The target was the transcriptional regulator MraZ from Pseudomonadota.

Target sequence: MAFRSEILIKLDKKGRVLLPAAFRDELPADDRGAFVLYHSPNVAGVVNGNSRAGFDAMLDRLRMEALGPKGSLKVALDDEAFDPAGYLSAGARTVPMEPDGRFTLPAEFAQILETEEGVMLVGKGDKFQLWNPKRWQARRDSDREKMAAFVRGLTGGEA

Starting minibinder: PSLRARLIAAEYQRLADQRNEIMDGHDELGVFAADVWDAADEATGGEEKDEVARQSREVGEADQRLRDLFKENQRQLNALLASIS

Structure prediction before any mutation:
């Protein structure tokens, strides 16, 4: 499963958008009736997205890495234990999607994305993200400079 | 640079330009889809509903054409990169 590219998408008057077929193809063929949106855990104003299976797999990995092999039992038996996977799950929204790729962006996410100028859909490999387009442009410009500096470091600054 | 390196770079650039055209098509499709869905909500007569249904099929067909173009573009890019190894 690999989400790629960046696509500007527009909302209609009811906050509906098209998830393009190229992104829908990365959802499991037998589970395309919905997908999951959740807040980025570390970047304010960014919304992450994945298939239901991809989100669940990420939660499983998060519990293993954060709490070790016994982490699932620990959080099942101790409601006071911090559960980072449970935190993300509680803030997640399962978003139904029509067969034509139409979905309604939940108002919570539309508000933080400031969707008047549309939403930037960004493939990140294992997941996709929704960004405010201007904030994405600024991030991409900053990351381009980091990549250029990284490449100069590998080539001794001559490239 | 060798002739082979220049031809590879030119083909890479052609595929990148094609990908950008596909992404521009997605941007245009998104605007059109939003307009069609708004019109569908406002349609009241049988002829208006029939026209919106036709336009909705056009949205789906264009979406599939762009998806097919993107998959082929990615296939050609992967083949080009494999030919360098």
């Amino acid at each position: 499963m690999a989400f790629r590219s960046e696509i500007l998408i527009k909302l209609d008057k009811k906050g509906r958008v098209l998830l393009p077929a190229a992104f829908r193809d990365e959802l499991p063929a037998d589970d395309r009736g919905a997908f999951v949106l959740y807040h980025s855990p570390n970047v304010a104003g960014v919304v992450n997205g994945n298939s239901r299976a991809g989100f669940d797999a990420m939660l499983d990995r998060l519990r293993m890495e954060a709490l070790g092999p016994k982490g699932s039992l620990k959080v099942a038996l101790d409601d006071e234990a911090f559960d980072p996977a449970g935190y993300l799950s509680a803030g997640a929204r399962t978003v139904p999607m029509e067969p034509d790729g139409r979905f309604t962006l939940p108002a919570e996410f539309a508000q933080i994305l400031e969707t008047e100028e549309g939403v930037m859909l960004v493939g990140k490999g294992d997941k996709f993200q929704l960004w405010n387009p201007k904030r994405w442009q600024a991030r991409r410009d900053s990351d381009r400079e980091k990549m250029a500096a990284f490449v100069r470091g590998l080539t001794g600054g001559e490239a | 640079p060798s002739l082979r390196a220049r031809l590879i770079a030119a083909e890479y650039q052609r595929l990148a330009d094609q990908r950008n055209e596909i992404m521009d098509g997605h941007d245009e499709l998104g605007v059109f889809a939003a307009d069609v869905w708004d019109a569908a909500d406002e349609a009241t007569g049988g002829e208006e509903k029939d026209e919106v249904a036709r336009q909705s099929r056009e949205v789906g067909e264009a979406d599939q054409r762009l998806r097919d173009l993107f998959k082929e573009n990615q296939r050609q890019l992967n083949a080009l990169l494999a030919s360098i190894s």

All structures and outcomes here were computed, with no affinity measurements behind them.

## Mutant 1: R67L

Arg67, on the binder's second helix, lay against target Ala21 and formed a salt bridge with target Asp25. The swap R67L was predicted to be a wash, so the starting design remained the template, the best design so far. Leucine kept both neighbours and added target Ala22, suggesting that the salt bridge was dispensable or that nonpolar contact made up for it.

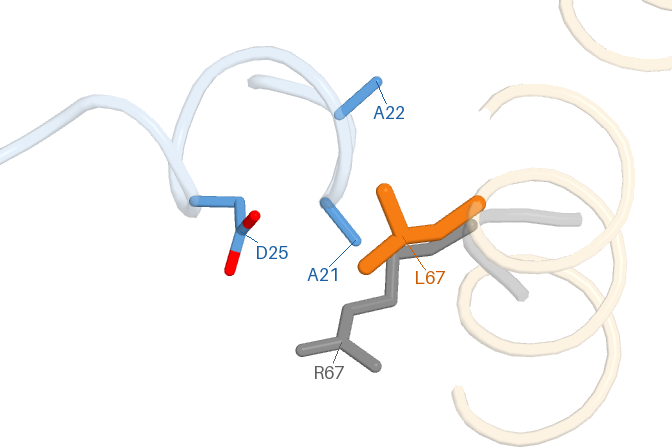
R67L beside target Ala21, Ala22 and Asp25, with the old side chain gray, the new one orange and target residues blue. Here and below, any dashes link polar atoms that lie close in one sampled model; the text goes by what most predictions agree on, which may be fewer bonds.

## Mutant 2: D27S, L29I, A34D

On the binder's first helix, Asp27 hydrogen-bonded to the backbone of target Leu8, Leu29 touched target Leu18, and Ala34 met target Asp12. The three swaps produced far looser predicted binding than the template and were dropped. The model could not place this mutant reliably. Repulsion between the new aspartate and target Asp12 was one possible cause.

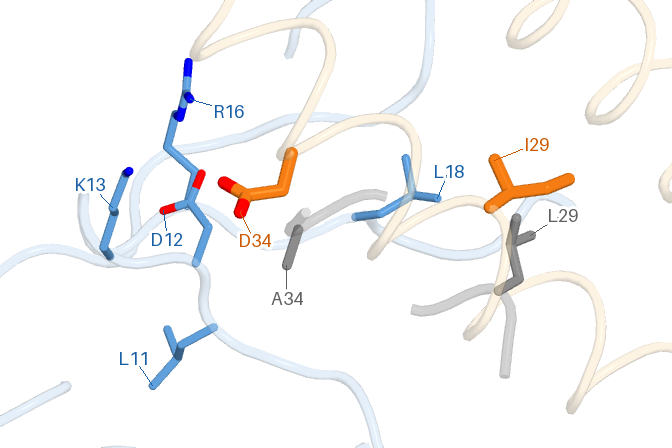
A34D and L29I near target Asp12, Lys13, Arg16 and Leu18.

## Mutant 3: L29K, R67M, F70A

Binder Leu29 rested on target Leu18, Arg67 paired with target Asp25, and Phe70 grazed target Ser5 and Ala22. For this trio the prediction was sharply reduced binding, and the template stood. No dependable complex emerged. Since position 67 had accepted leucine, suspicion fell on the charge introduced at 29 or the ring removed at 70.

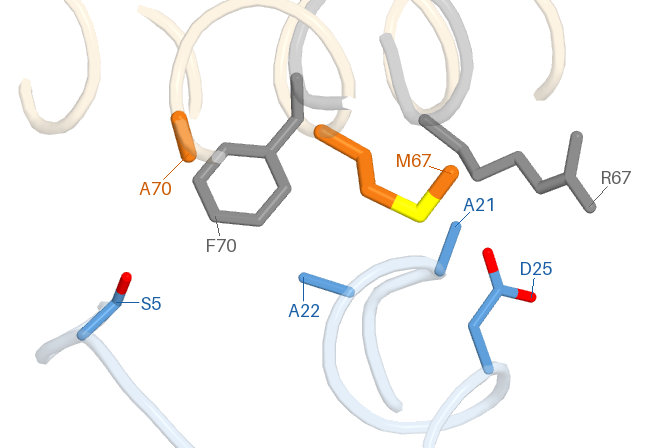
R67M and F70A with target Ser5, Ala21, Ala22 and Asp25.

## Mutant 4: M23A, A34K

Binder Met23 lay against target Ile7, and Ala34 against target Asp12. With M23A and A34K in place, the binder was predicted to fall far short of the template. Its position on the target was uncertain. Lysine might have paired with the aspartate, but its bulk, or the loss of methionine's hydrophobic contact, may have outweighed any attraction.

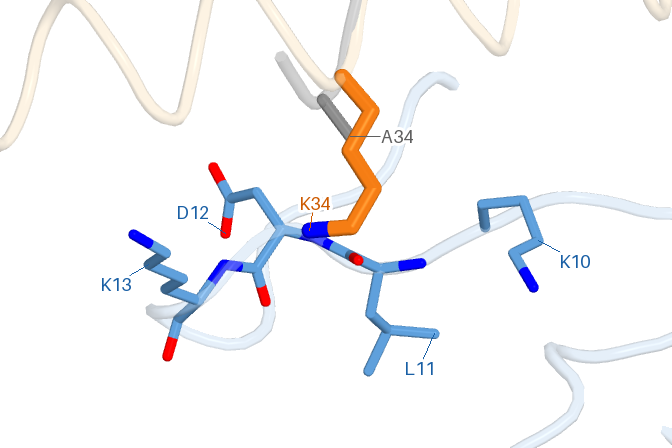
A34K, laid onto the template's pose, near target Lys10, Leu11, Asp12 and Lys13.

## Mutant 5: H26Y, G30I, D63F

Binder His26 touched target Ile7 and Pro20, while Gly30 only brushed target Lys10. On the second helix, Asp63 met target Pro20, hydrogen-bonded to the backbone of target Ala21 and formed a salt bridge with target Arg24. The combination was likely a large setback and was not kept. The modelled arrangement was unreliable, but phenylalanine could supply neither of aspartate's polar bonds, and three larger side chains may have crowded the interface.

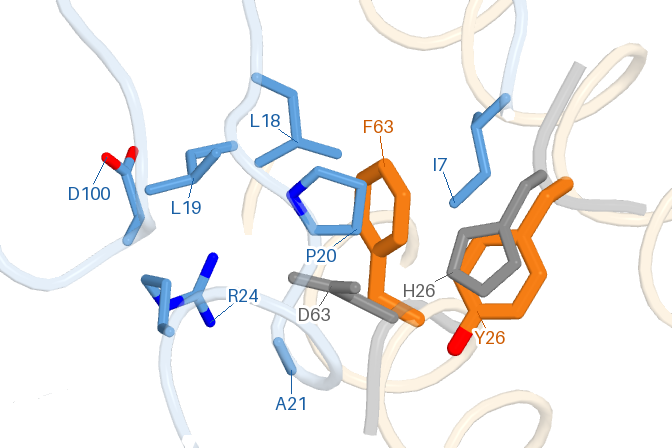
D63F and H26Y, laid onto the template's pose, near target Ile7, Pro20, Ala21 and Arg24.

## Mutant 6: M23V, A34H, D38N

Binder Met23 and Ala34 contacted target Ile7 and Asp12, respectively. Binder Asp38 hydrogen-bonded to the backbone of target Lys13, close to the like charge of target Asp12. Compared with the template, these swaps gave looser predicted binding and were set aside. No binding mode was settled. Any relief from neutralising position 38 was apparently outweighed, perhaps by a shorter residue at 23 or a bulkier one at 34.

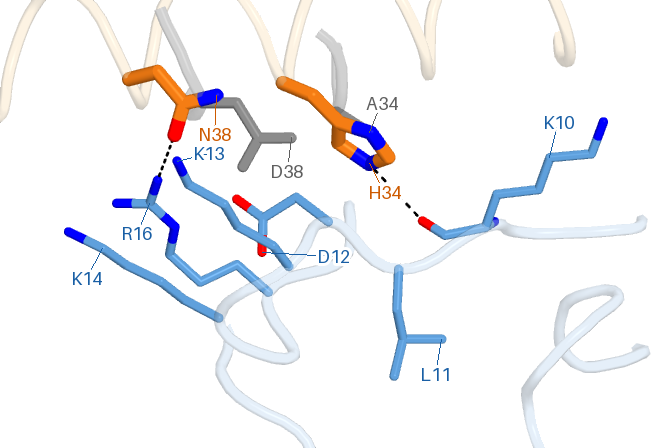
A34H and D38N near target Lys10, Asp12, Lys13 and Arg16.

## Mutant 7: L29W, D38E, D63F

Binder Leu29 touched target Leu18, Asp38 held the backbone of target Lys13, and Asp63 engaged target Ala21 and Arg24. The computed verdict was greatly reduced binding, leaving the template unchanged. The new contacts could not be trusted. D63F, shared with mutant 5, was a plausible culprit, although the large tryptophan could also have contributed.

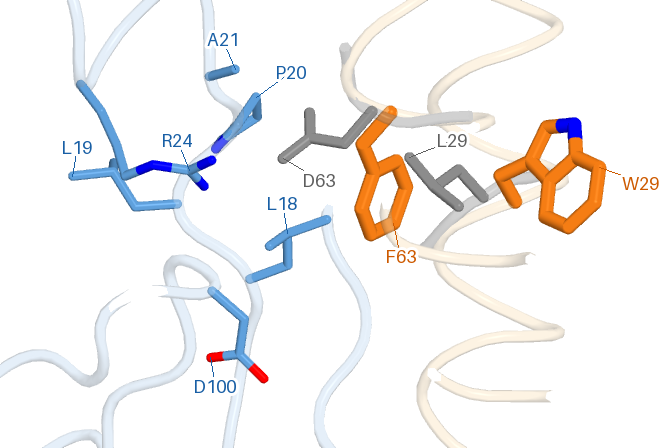
D63F and L29W, laid onto the template's pose, near target Leu18, Pro20, Ala21 and Arg24.

## Mutant 8: D38E, R67Y

Binder Asp38 sat against target Asp12 and Lys13, and Arg67 against target Ala21 and Asp25. Carrying D38E and R67Y, the binder roughly matched the template in the prediction, and neither swap was kept. Glu38 preserved both the backbone hydrogen bond and the nearby like charge. Tyr67 hydrogen-bonded to target Asp25 and reached target Ala22, while binder Asp27 lost its bond to target Leu8. Small gains and losses may have cancelled.

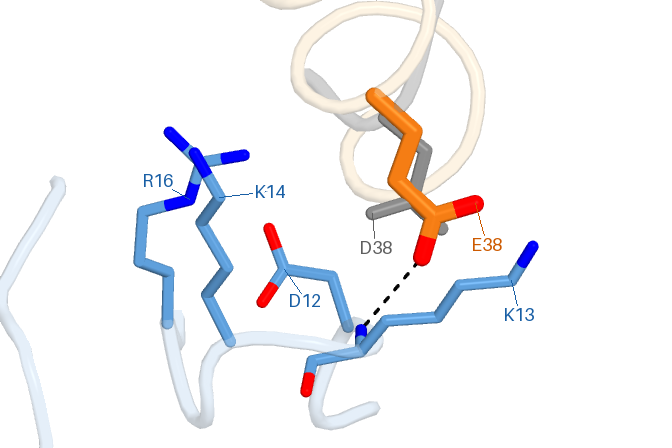
D38E among target Asp12, Lys13, Lys14 and Arg16.

## Mutant 9: G30S, R67A

Binder Gly30 scarcely reached target Lys10, whereas Arg67 made its salt bridge with target Asp25. The pair was likely an improvement and became the template. Ser30 hydrogen-bonded to the target backbone at Leu8 and Lys10 and touched target Ile9. Ala67 gave up the salt bridge and nestled against target Ala21 and Ala22. A small hydroxyl-bearing residue suits exposed backbone along a strand, which could explain the gain, but neither swap was tested alone.

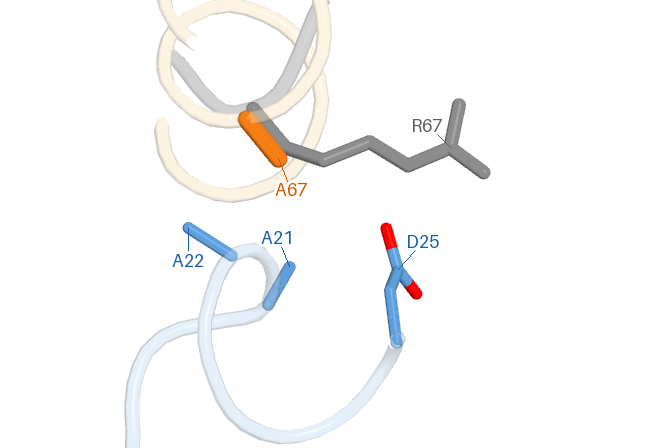
R67A beside target Ala21, Ala22 and Asp25.

## Mutant 10: A34I, W37D, A67W

Binder Trp37 spread across target Asp12, Arg16, Val17, Leu18 and Arg102, with a backbone hydrogen bond to Arg16. Binder Ala34 touched target Asp12, and Ala67 target Ala21 and Ala22. These swaps produced much looser predicted binding than the new template and were discarded. No trustworthy placement was found. Trading a broad aromatic surface for a short acid near target Asp12 was probably costly, though the other swaps could have shared the blame.

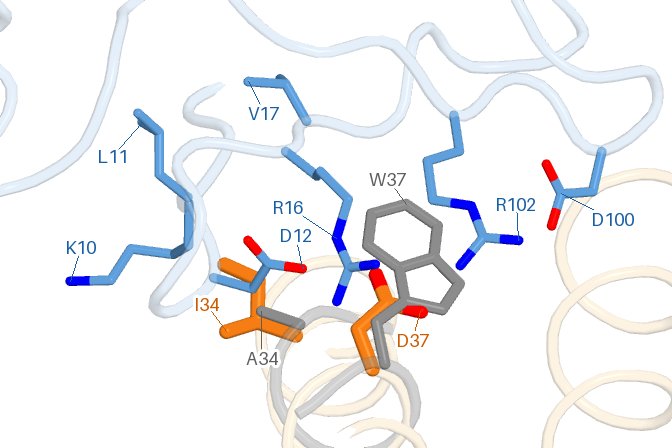
W37D and A34I, laid onto the template's pose, near target Asp12, Arg16, Val17 and Arg102.

## Mutant 11: D63L

Binder Asp63 still bonded to the backbone of target Ala21 and paired with target Arg24. Examined alone, D63L was predicted to reduce binding severely, so aspartate stayed. The complex was no longer well defined. Leucine is similar in size but can make neither polar interaction, which implied that these bonds anchored the second helix. Both mutants containing D63F fitted that reading.

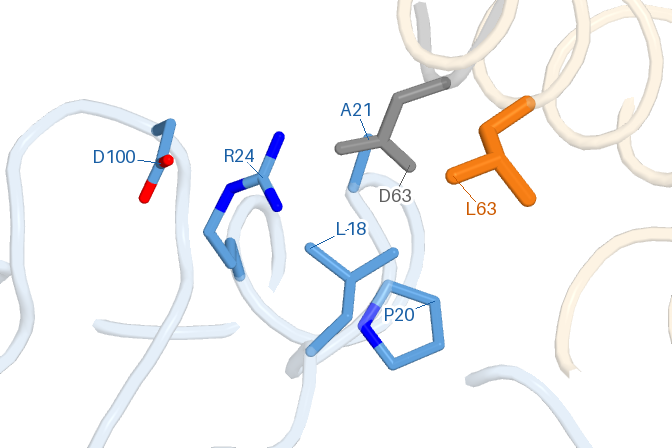
D63L near target Leu18, Pro20, Ala21 and Arg24.

## Mutant 12: H26L, D63V

Binder His26 lay against target Ile7 and Pro20, and Asp63 against target Pro20, Ala21 and Arg24. With H26L and D63V in place, the binder was expected to underperform the template by a wide margin, and both were dropped. Its docking was unresolved. Losing the aspartate could have sufficed, so little could be inferred about leucine at 26.

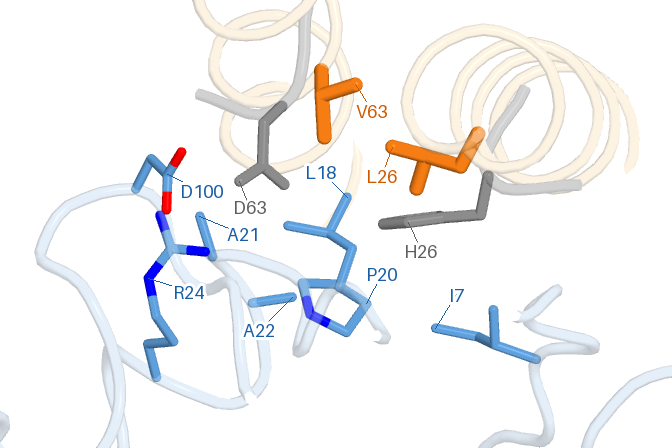
D63V and H26L, laid onto the template's pose, near target Ile7, Pro20, Ala21 and Arg24.

## Mutant 13: H26I

The polar ring of binder His26 touched two nonpolar target residues, Ile7 and Pro20. H26I was a predicted improvement and joined the template. Isoleucine kept the same partners, probably with a better hydrophobic match. Elsewhere, binder Arg19 gained a hydrogen bond to target Ser5, and binder Phe70 settled against target Ala22, hinting at a small adjustment in fit.

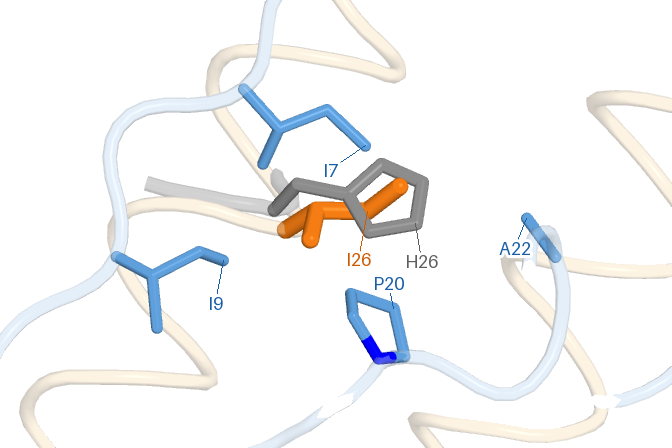
H26I among target Ile7, Ile9, Pro20 and Ala22.

## Mutant 14: Q18E, M23Y, D27E

In the template, binder Gln18 had no lasting target contact, Met23 touched target Ile7, and Asp27 rested on target Leu8. Together the swaps produced tighter predicted binding, and all were carried forward.

Tyr23 covered target Arg4, Ser5 and Ile7. Glu27 formed a salt bridge with target Arg4, touched target Ile7 and hydrogen-bonded to the backbone of target Leu8, while Glu18 found no steady partner. Binder Gln13 reached target Met1 and binder Asn20 bonded to the backbone of target Arg4, although binder Arg19 lost its bond to target Ser5. The larger side chains may have secured the target's N-terminal stretch, but their contributions could not be separated.

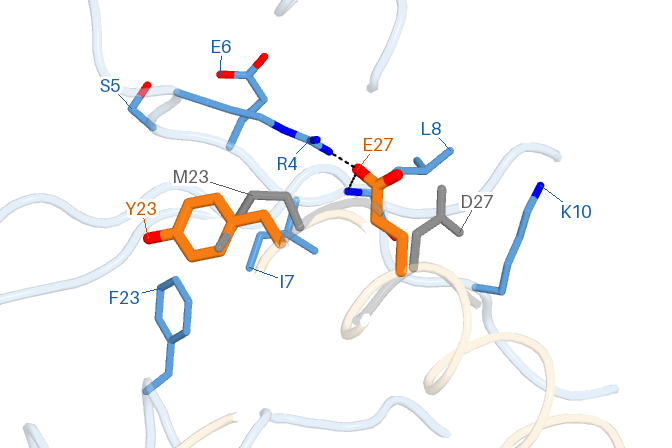
M23Y and D27E near target Arg4, Ser5, Ile7 and Leu8.

## Mutant 15: V31M, A34R

Binder Val31 contacted target Lys10, and Ala34 target Asp12. The prediction for this pair was greatly reduced binding, and the template was retained. Both new residues kept those partners, and Arg34 added target Leu11 without forming a salt bridge. However, binder Glu27 lost its hold on target Arg4 and Ile7, and binder Gln13 left target Met1. The added bulk may have displaced the first helix.

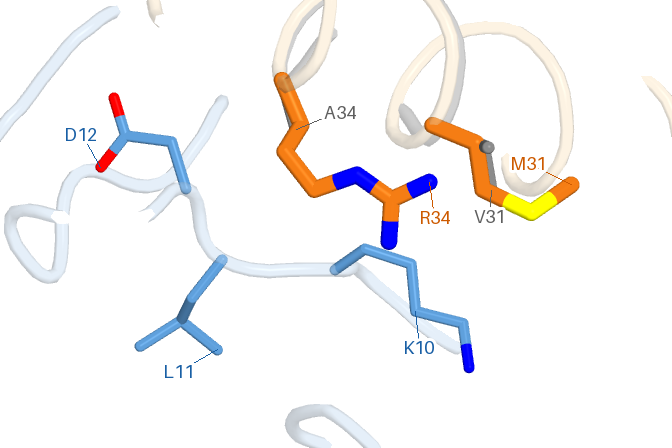
A34R and V31M beside target Lys10, Leu11 and Asp12.

## What the predictions favoured

Mutant 14 was the best design overall, with Q18E, M23Y, H26I, D27E, G30S and R67A. It was predicted to bind far better than the start, through a confidently modelled interface.

Final sequence: PSLRARLIAAEYQRLADERNEIYDGIEELSVFAADVWDAADEATGGEEKDEVARQSREVGEADQRLADLFKENQRQLNALLASIS

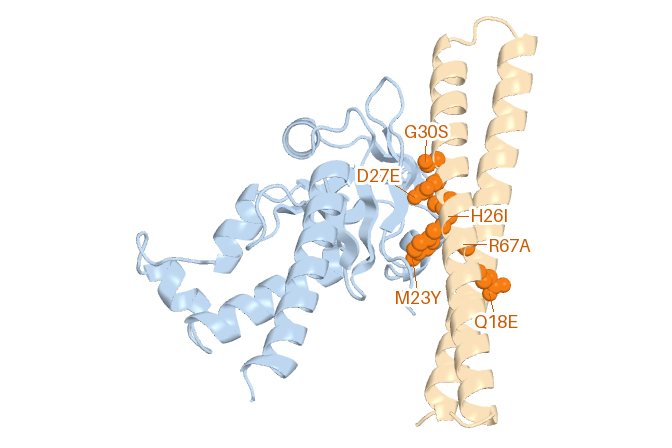
The whole final complex, with the target pale blue, the binder pale orange and side chains that differ from the start as orange spheres.

The predictions favoured a first helix that followed the target's N-terminal stretch, with aromatic Tyr23 and hydrophobic Ile26 against target Ile7, acidic Glu27 reaching target Arg4, and small, polar Ser30 bonding to the target backbone. Of these, only Ile26 was tested alone. Farther along, binder Trp37 supplied a broad aromatic contact, while binder Asp38, Asp41 and Glu42 met the basic patch of target Lys13, Lys14 and Arg16. Binder Tyr12, Leu15, Ala16, Arg19 and Leu77 gathered around target Phe3, though none was varied.

On the second helix, the clearest preference was for aspartate at 63, facing target Ala21 and Arg24, whereas position 67 accepted arginine, leucine, tyrosine or alanine. Above all, the predictions argued against a hydrophobic residue at 63. Less certainly, because the swaps came in groups, they also disfavoured replacing binder Leu29 or Trp37, shrinking residue 23, or putting anything larger than alanine at 34, whatever its charge.